The binder covers a largely hydrophobic, mostly helical surface near the N-terminus of an alpha/beta hydrolase fold-3 domain-containing protein from Teratosphaeriaceae. It is a 78-residue minibinder whose first helix supplies most of the contacts, with support from its second.

Target sequence: MGVHSAVRLITNICTLPFYTFLFIFSSQRPCRQWTYKQAISVHIIRLVISALSLRGKSPPAKLEPGAEGDRFVLIPPAVSSTYKEITRIDREIQPAQTGATWYPHRPQNATELEQVVLHFHGGAYVIGDGREQDAGFLARTLLKAGKGRISHVLCSQYRLSAGDRQGRFPAALQDALTCYAHLVRTQGVAPERIIVSGDSAGANLSLALLRYLESYGESLGLKPPGNVWLWSPWLDAVASSKKPSESAPHFQTDYVTEAFGHWGASCLMPDPSTGITIHNPYIQAYGNPFATMAKVFVHTGGLEFMANPILTFVEQMRSVKGNVVEDHLSEYGPHDIILLGEKLGFEREASEAAQAAVQSL

Starting binder sequence: GMREHLELMQEKLRAGREGFKLIYVLVNMIIGHLAEQLGEDSPEVKAARRLFRRYMRKAKRRVRRQMRLYKRLKREYE

Every structure and binding outcome here comes from computation, and none from experiment.

## Trial 1: position 33

The mutation is aspartate in place of His33, a first-helix residue that rests against the target's Arg55. If tested, this variant is predicted to come out far ahead of the starting design, and it becomes the working design.

Asp33 forms a salt bridge with that arginine and touches the target's Met1. Pairing a carboxylate with a positive side chain is the likely benefit. Contacts also shift farther away, where the binder's Leu8 and Glu11 pick up the target's Tyr36.

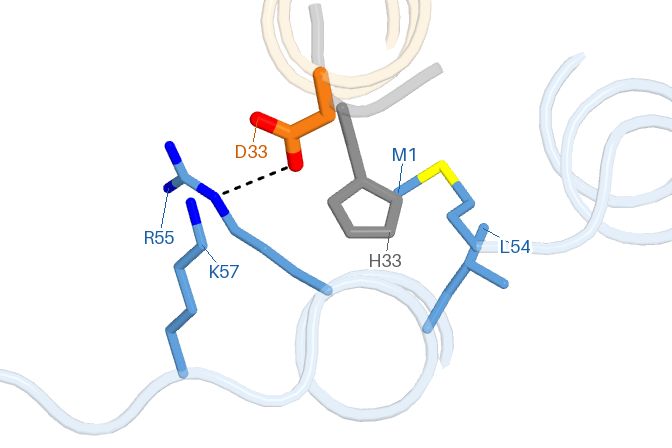
Aspartate (orange) in place of His33 (gray), with target residues Met1, Leu54, Arg55 and Lys57 in blue. Each close-up shows one of several predicted models, with close polar atoms joined by dashes; a bond that most other predictions lack is treated as absent in the text.

## Trial 2: position 12

Serine goes in place of Lys12, whose long side chain lies across the target's Thr20, Phe21, Ile24 and Tyr36. The computed consequence is stronger binding, and Ser12 joins Asp33 in the working design.

On the target, the serine keeps contact with Ile24 and hydrogen bonds to the backbone of Thr20, which the binder's Ala15 now also touches. A small, uncharged residue probably suits this mostly nonpolar patch better than lysine does.

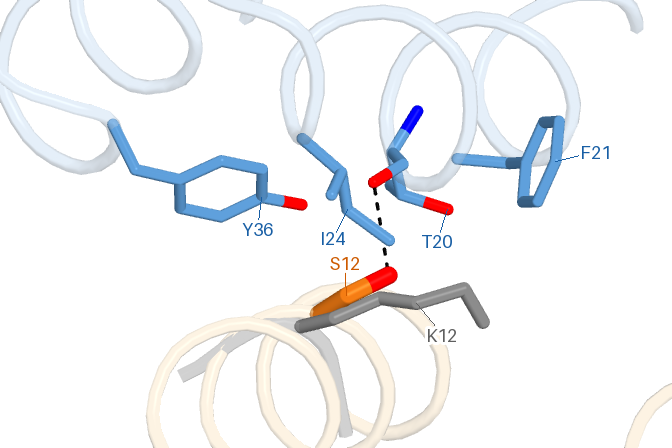
Serine in place of Lys12, beside the target's Thr20, Phe21, Ile24 and Tyr36.

## Trial 3: position 33

This trial puts phenylalanine in place of Asp33, which touches the target's Met1 and pairs with its Arg55. Against the working design, the variant likely loses on binding, so Asp33 stays.

The ring keeps the methionine contact but cannot make a salt bridge, and the binder's Met29 trades the target's Arg55 for Ala51. Hydrophobic contact here apparently does not repay the lost charge pair.

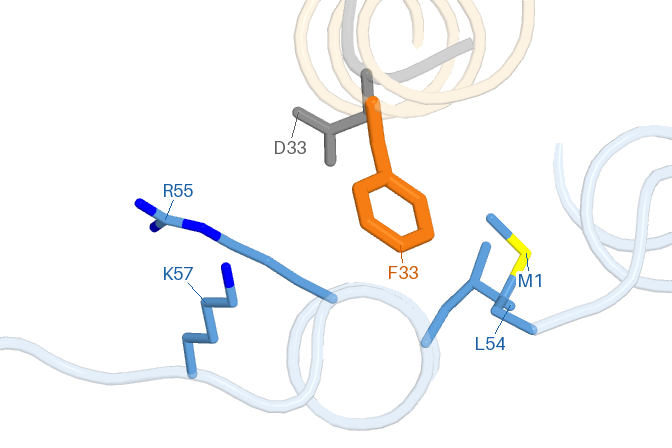
Phenylalanine in place of Asp33, with the target's Met1, Leu54, Arg55 and Lys57.

## Trial 4: positions 11 and 20

Two mutations come together: aspartate in place of Glu11, which leans on the target's Tyr36, and tryptophan in place of Phe20, which sits against the target's Pro17. With the binder modified this way, its predicted affinity falls sharply, and neither is kept.

Asp11 still reaches the tyrosine, whereas Trp20 finds no stable contact with the target. A poor fit of the larger ring beside the proline is a plausible cause, although the trial does not separate the two mutations.

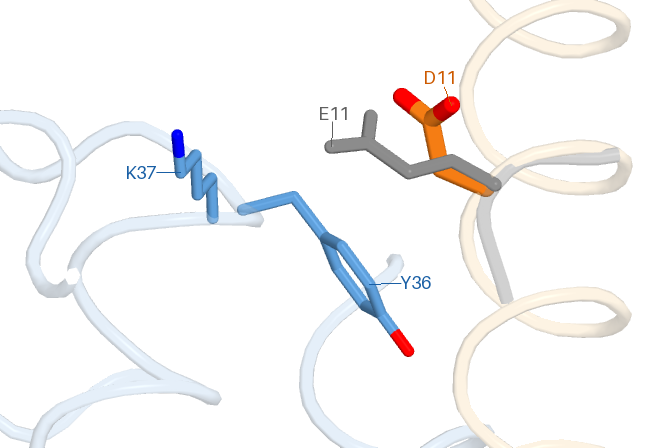
Aspartate in place of Glu11, near the target's Tyr36 and Lys37.

## Trial 5: position 27

Proline goes in place of Val27, a first-helix residue nestled against the target's Ile10 and Ile13. In terms of modelled binding, this makes the binder far inferior to the working design, and valine remains.

Pro27 touches both isoleucines, but the binder's Tyr55 loses its hydrogen bond to the backbone of the target's Cys14. Proline lacks the amide hydrogen that a helix relies on, so it may distort the binder in a way that new contacts elsewhere cannot offset.

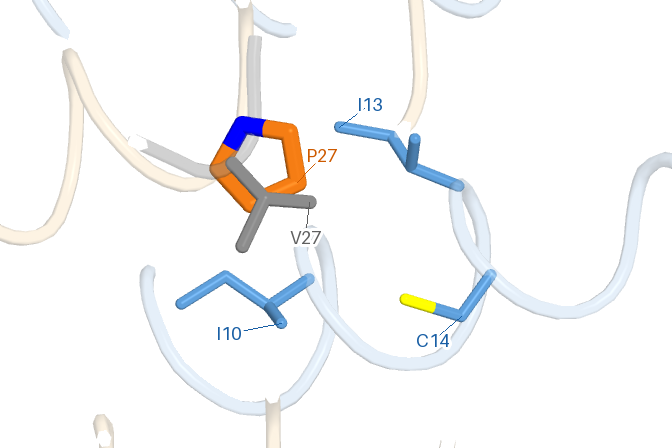
Proline in place of Val27, with the target's Ile10, Ile13 and Cys14.

## Trial 6: position 62

On the second helix, phenylalanine goes in place of Arg62, which has no consistent contact with the target. Introduce it and the predictions show no real shift in binding, so the working design is unchanged.

Both Phe62 and the binder's Gln66 now meet the target's Phe21. Pairing aromatic rings looks attractive, and the contacts do not explain why it brings no gain.

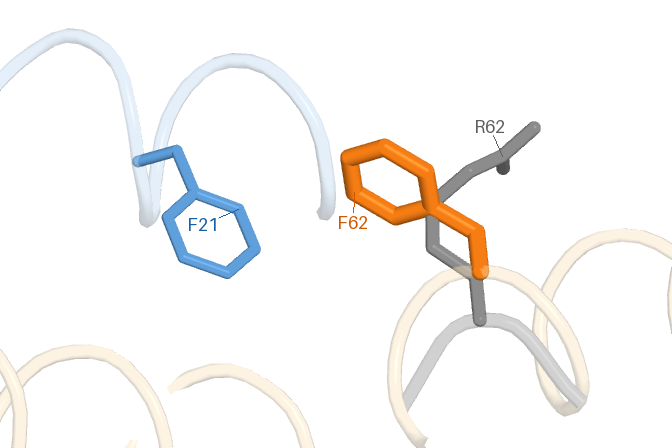
Phenylalanine in place of Arg62, next to the target's Phe21.

## Trial 7: position 27

The mutation is methionine in place of Val27, the binder's contact with Ile10 and Ile13 of the target. If tested, it is expected to come out far behind the working design, and it is set aside.

Met27 reaches the same isoleucines. The second helix gains contacts with the target's Val3, Ile10 and Pro17, while the binder's Ile30 leaves the target's Ala6. This rearrangement suggests that the longer side chain changes how the helices sit on the surface.

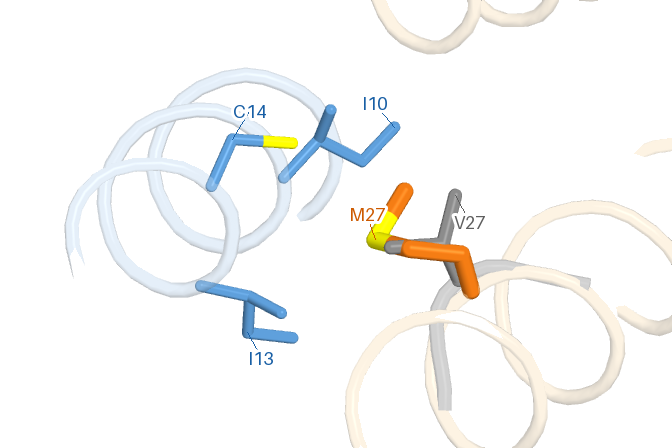
Methionine in place of Val27, beside the target's Ile10, Ile13 and Cys14.

## Trial 8: positions 11 and 15

Aspartate in place of Glu11 is paired with proline in place of Ala15. Both old residues touch the target's Tyr36, and the alanine also meets its Thr20. The predicted consequence is weaker binding, and the working design stands.

Asp11 has no lasting target contact, and Pro15 only grazes the alanine's former partners. The binder's Leu8 leaves the tyrosine, and its Ser12 and Tyr55 lose their hydrogen bonds to the target's backbone. Helix strain from proline, the shorter reach of aspartate, or both could be responsible.

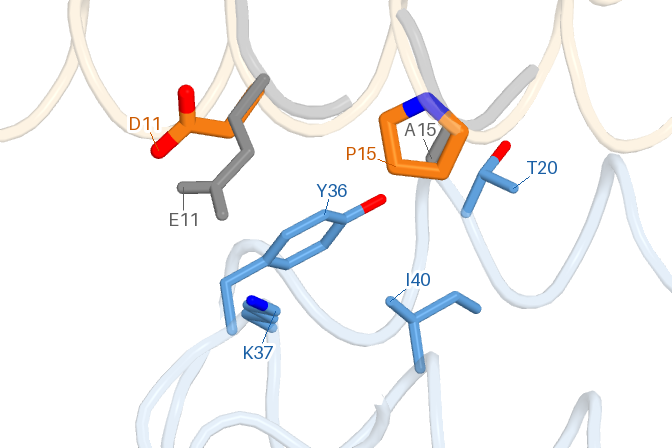
Proline in place of Ala15 and aspartate in place of Glu11, with the target's Thr20, Tyr36, Lys37 and Ile40.

## Trial 9: position 8

Phenylalanine goes in place of Leu8, which lies early in the first helix and contacts the target's Ile24 and Tyr36. Against the working design, it is predicted to lose heavily on binding, so leucine is retained.

Phe8 holds only the isoleucine, and the binder's Leu22 parts from the target's Val48. The rigid, flat ring probably cannot fit against both partners as leucine does.

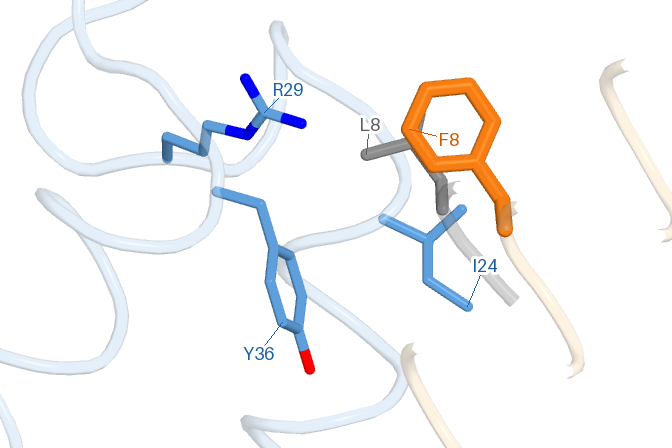
Phenylalanine in place of Leu8, near the target's Ile24, Arg29 and Tyr36.

## Trial 10: positions 16 and 33

This trial combines asparagine in place of Gly16, which only brushes the target's Thr20, with phenylalanine in place of Asp33, the partner of the target's Met1 and Arg55. Through these mutations the binder's computed affinity holds about steady, and neither is carried forward.

Asn16 hydrogen bonds to the threonine and touches the target's Phe21, as the binder's Leu13 and Gln66 now do too. Phe33 lies against the methionine and arginine without a salt bridge. Since Phe33 alone is unfavorable, gains around Asn16 may be offsetting its cost.

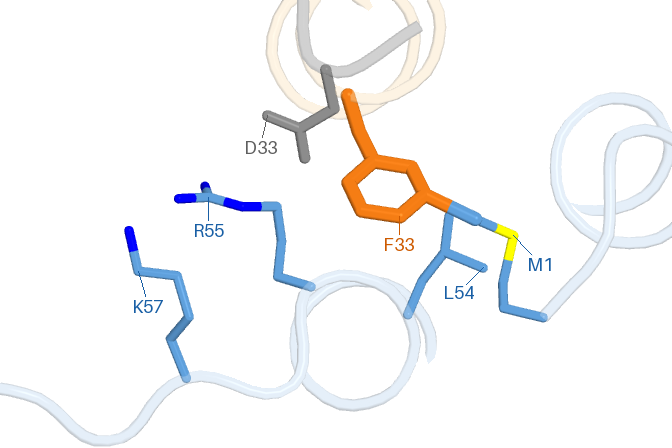
Phenylalanine in place of Asp33, shown with the target's Met1, Leu54, Arg55 and Lys57.

## Trial 11: position 37

Glutamate goes in place of Gln37, which hydrogen bonds from late in the first helix to the backbone of the target's Met1. For predicted binding, this leaves the binder on par with the working design, which keeps glutamine.

Glu37 loses the hydrogen bond and hardly reaches the methionine. That bond, at the edge of the interface, seems to contribute little.

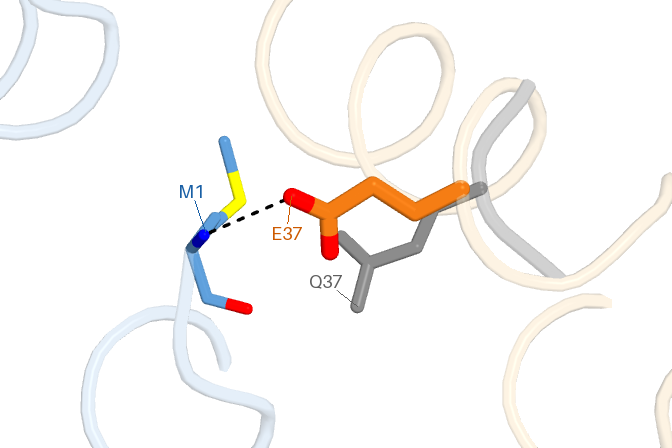
Glutamate in place of Gln37, beside the target's Met1.

## Trial 12: position 30

The mutation is methionine in place of Ile30, which sits among the target's Ala6, Leu9 and Ile10. Introduce it and the result is a steep decline in modelled binding, so isoleucine stays.

Met30 touches the same residues, while the binder's Phe52 loses the target's Cys14. The contacts alone hardly explain so large a drop. A compact, branched side chain may fill this site better than a long, flexible one.

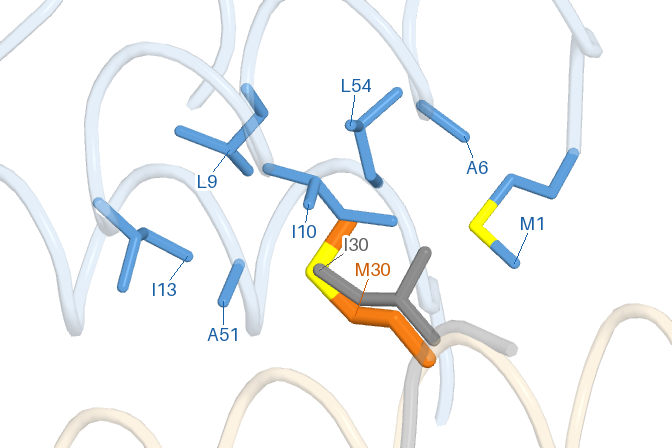
Methionine in place of Ile30, with target residues including Ala6, Leu9, Ile10 and Leu54.

## Trial 13: position 16

Glutamine goes in place of Gly16, which makes only glancing contact with the target's Thr20. If tested, it is expected to come out level with the working design, and it is not adopted.

Gln16 lies against the target's Pro17 and Thr20. There is evidently room for a side chain, but the cost of confining a flexible, polar one may cancel the added contact.

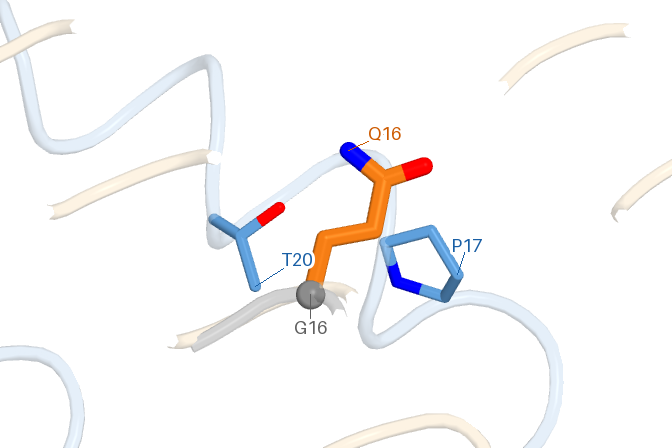
Glutamine in place of Gly16, near the target's Pro17 and Thr20.

## Trial 14: positions 12 and 16

Alanine goes in place of both Ser12 and Gly16. The serine touches the target's Ile24 and hydrogen bonds to the backbone of its Thr20, a residue the glycine just skims. The computed consequence is stronger binding, and both alanines enter the working design.

Ala12 gives up the hydrogen bond and contacts the target's Phe21, Ile24 and Tyr36. The binder's Ala16 and Leu13 also meet that phenylalanine, and its His5 reaches the target's Phe25. Methyl groups probably suit this close, nonpolar approach, and alanine favors a helix more than serine or glycine does. Neither mutation can be credited alone.

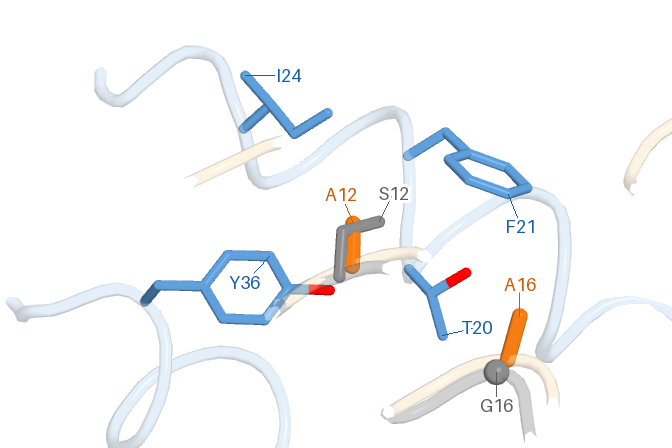
Alanine in place of Ser12 and of Gly16, with the target's Thr20, Phe21, Ile24 and Tyr36.

## Trial 15: positions 27 and 33

Isoleucine in place of Val27 accompanies tryptophan in place of Asp33. On the target, the valine contacts Ile10 and Ile13, while the aspartate touches Met1 and pairs with Arg55. Against the working design, the pair loses on predicted binding and is dropped.

Ile27 keeps valine's partners. Trp33 spreads over the target's Gly2, Val3, Ala6, Leu54 and Arg55 and hydrogen bonds to that leucine's backbone. However, the salt bridge is gone, the binder's Leu34 and Gln37 release the target's Met1, and the binder's Phe52 leaves the target's Cys14. The missing charge pair may be responsible, though extra bulk at binder position 27 could also matter.

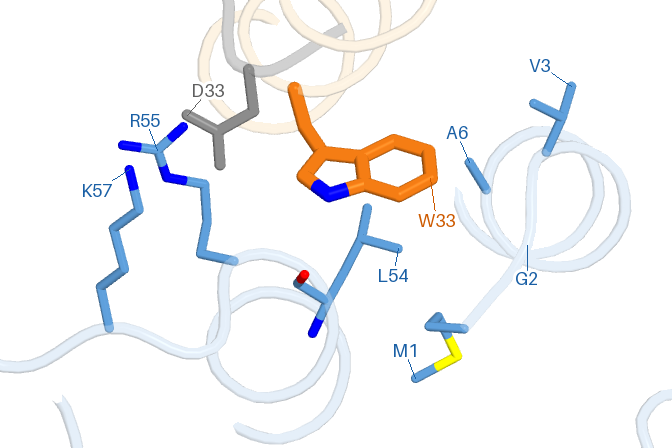
Tryptophan in place of Asp33, with target residues including Met1, Val3, Ala6, Leu54 and Arg55.

## What this target wants

The best design overall comes from trial 14 and is predicted to bind far better than the start. It carries alanine in place of Lys12, alanine in place of Gly16 and aspartate in place of His33.

Final binder sequence: GMREHLELMQEALRAAREGFKLIYVLVNMIIGDLAEQLGEDSPEVKAARRLFRRYMRKAKRRVRRQMRLYKRLKREYE

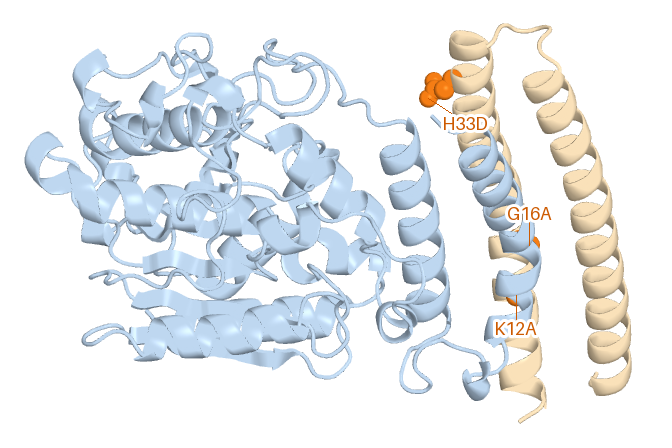
The whole final complex, with the target in pale blue, the binder in pale orange and side chains that differ from the start as orange spheres.

The predictions favor a hydrophobic first-helix face in which the binder's Ile23, Leu26, Val27 and Ile30 cover the target helix from Ala6 to Pro17 and reach the target's Leu47, Val48 and Leu54. Compact, branched residues fare best at binder positions 27 and 30. The binder's Phe20 lies against the target's Pro17, while Phe52 and Tyr55 of its second helix cover the target's Cys14, though none of these three is varied alone.

At one end of this face, the predictions prefer leucine at binder position 8, a small residue at 12, and best of all alanines together at 12 and 16, facing the target's Phe21, Ile24 and Tyr36. At the other, they prefer aspartate at binder position 33, opposite the target's Arg55. Binder positions 37 and 62 tolerate the mutations tried, and position 16 accepts glutamine without benefit.

They argue against proline in the first helix, methionine at binder positions 27 and 30, phenylalanine at 8, and trading the salt bridge for an aromatic ring. Extra contacts alone are a poor guide, since several variants add them with no gain in predicted binding.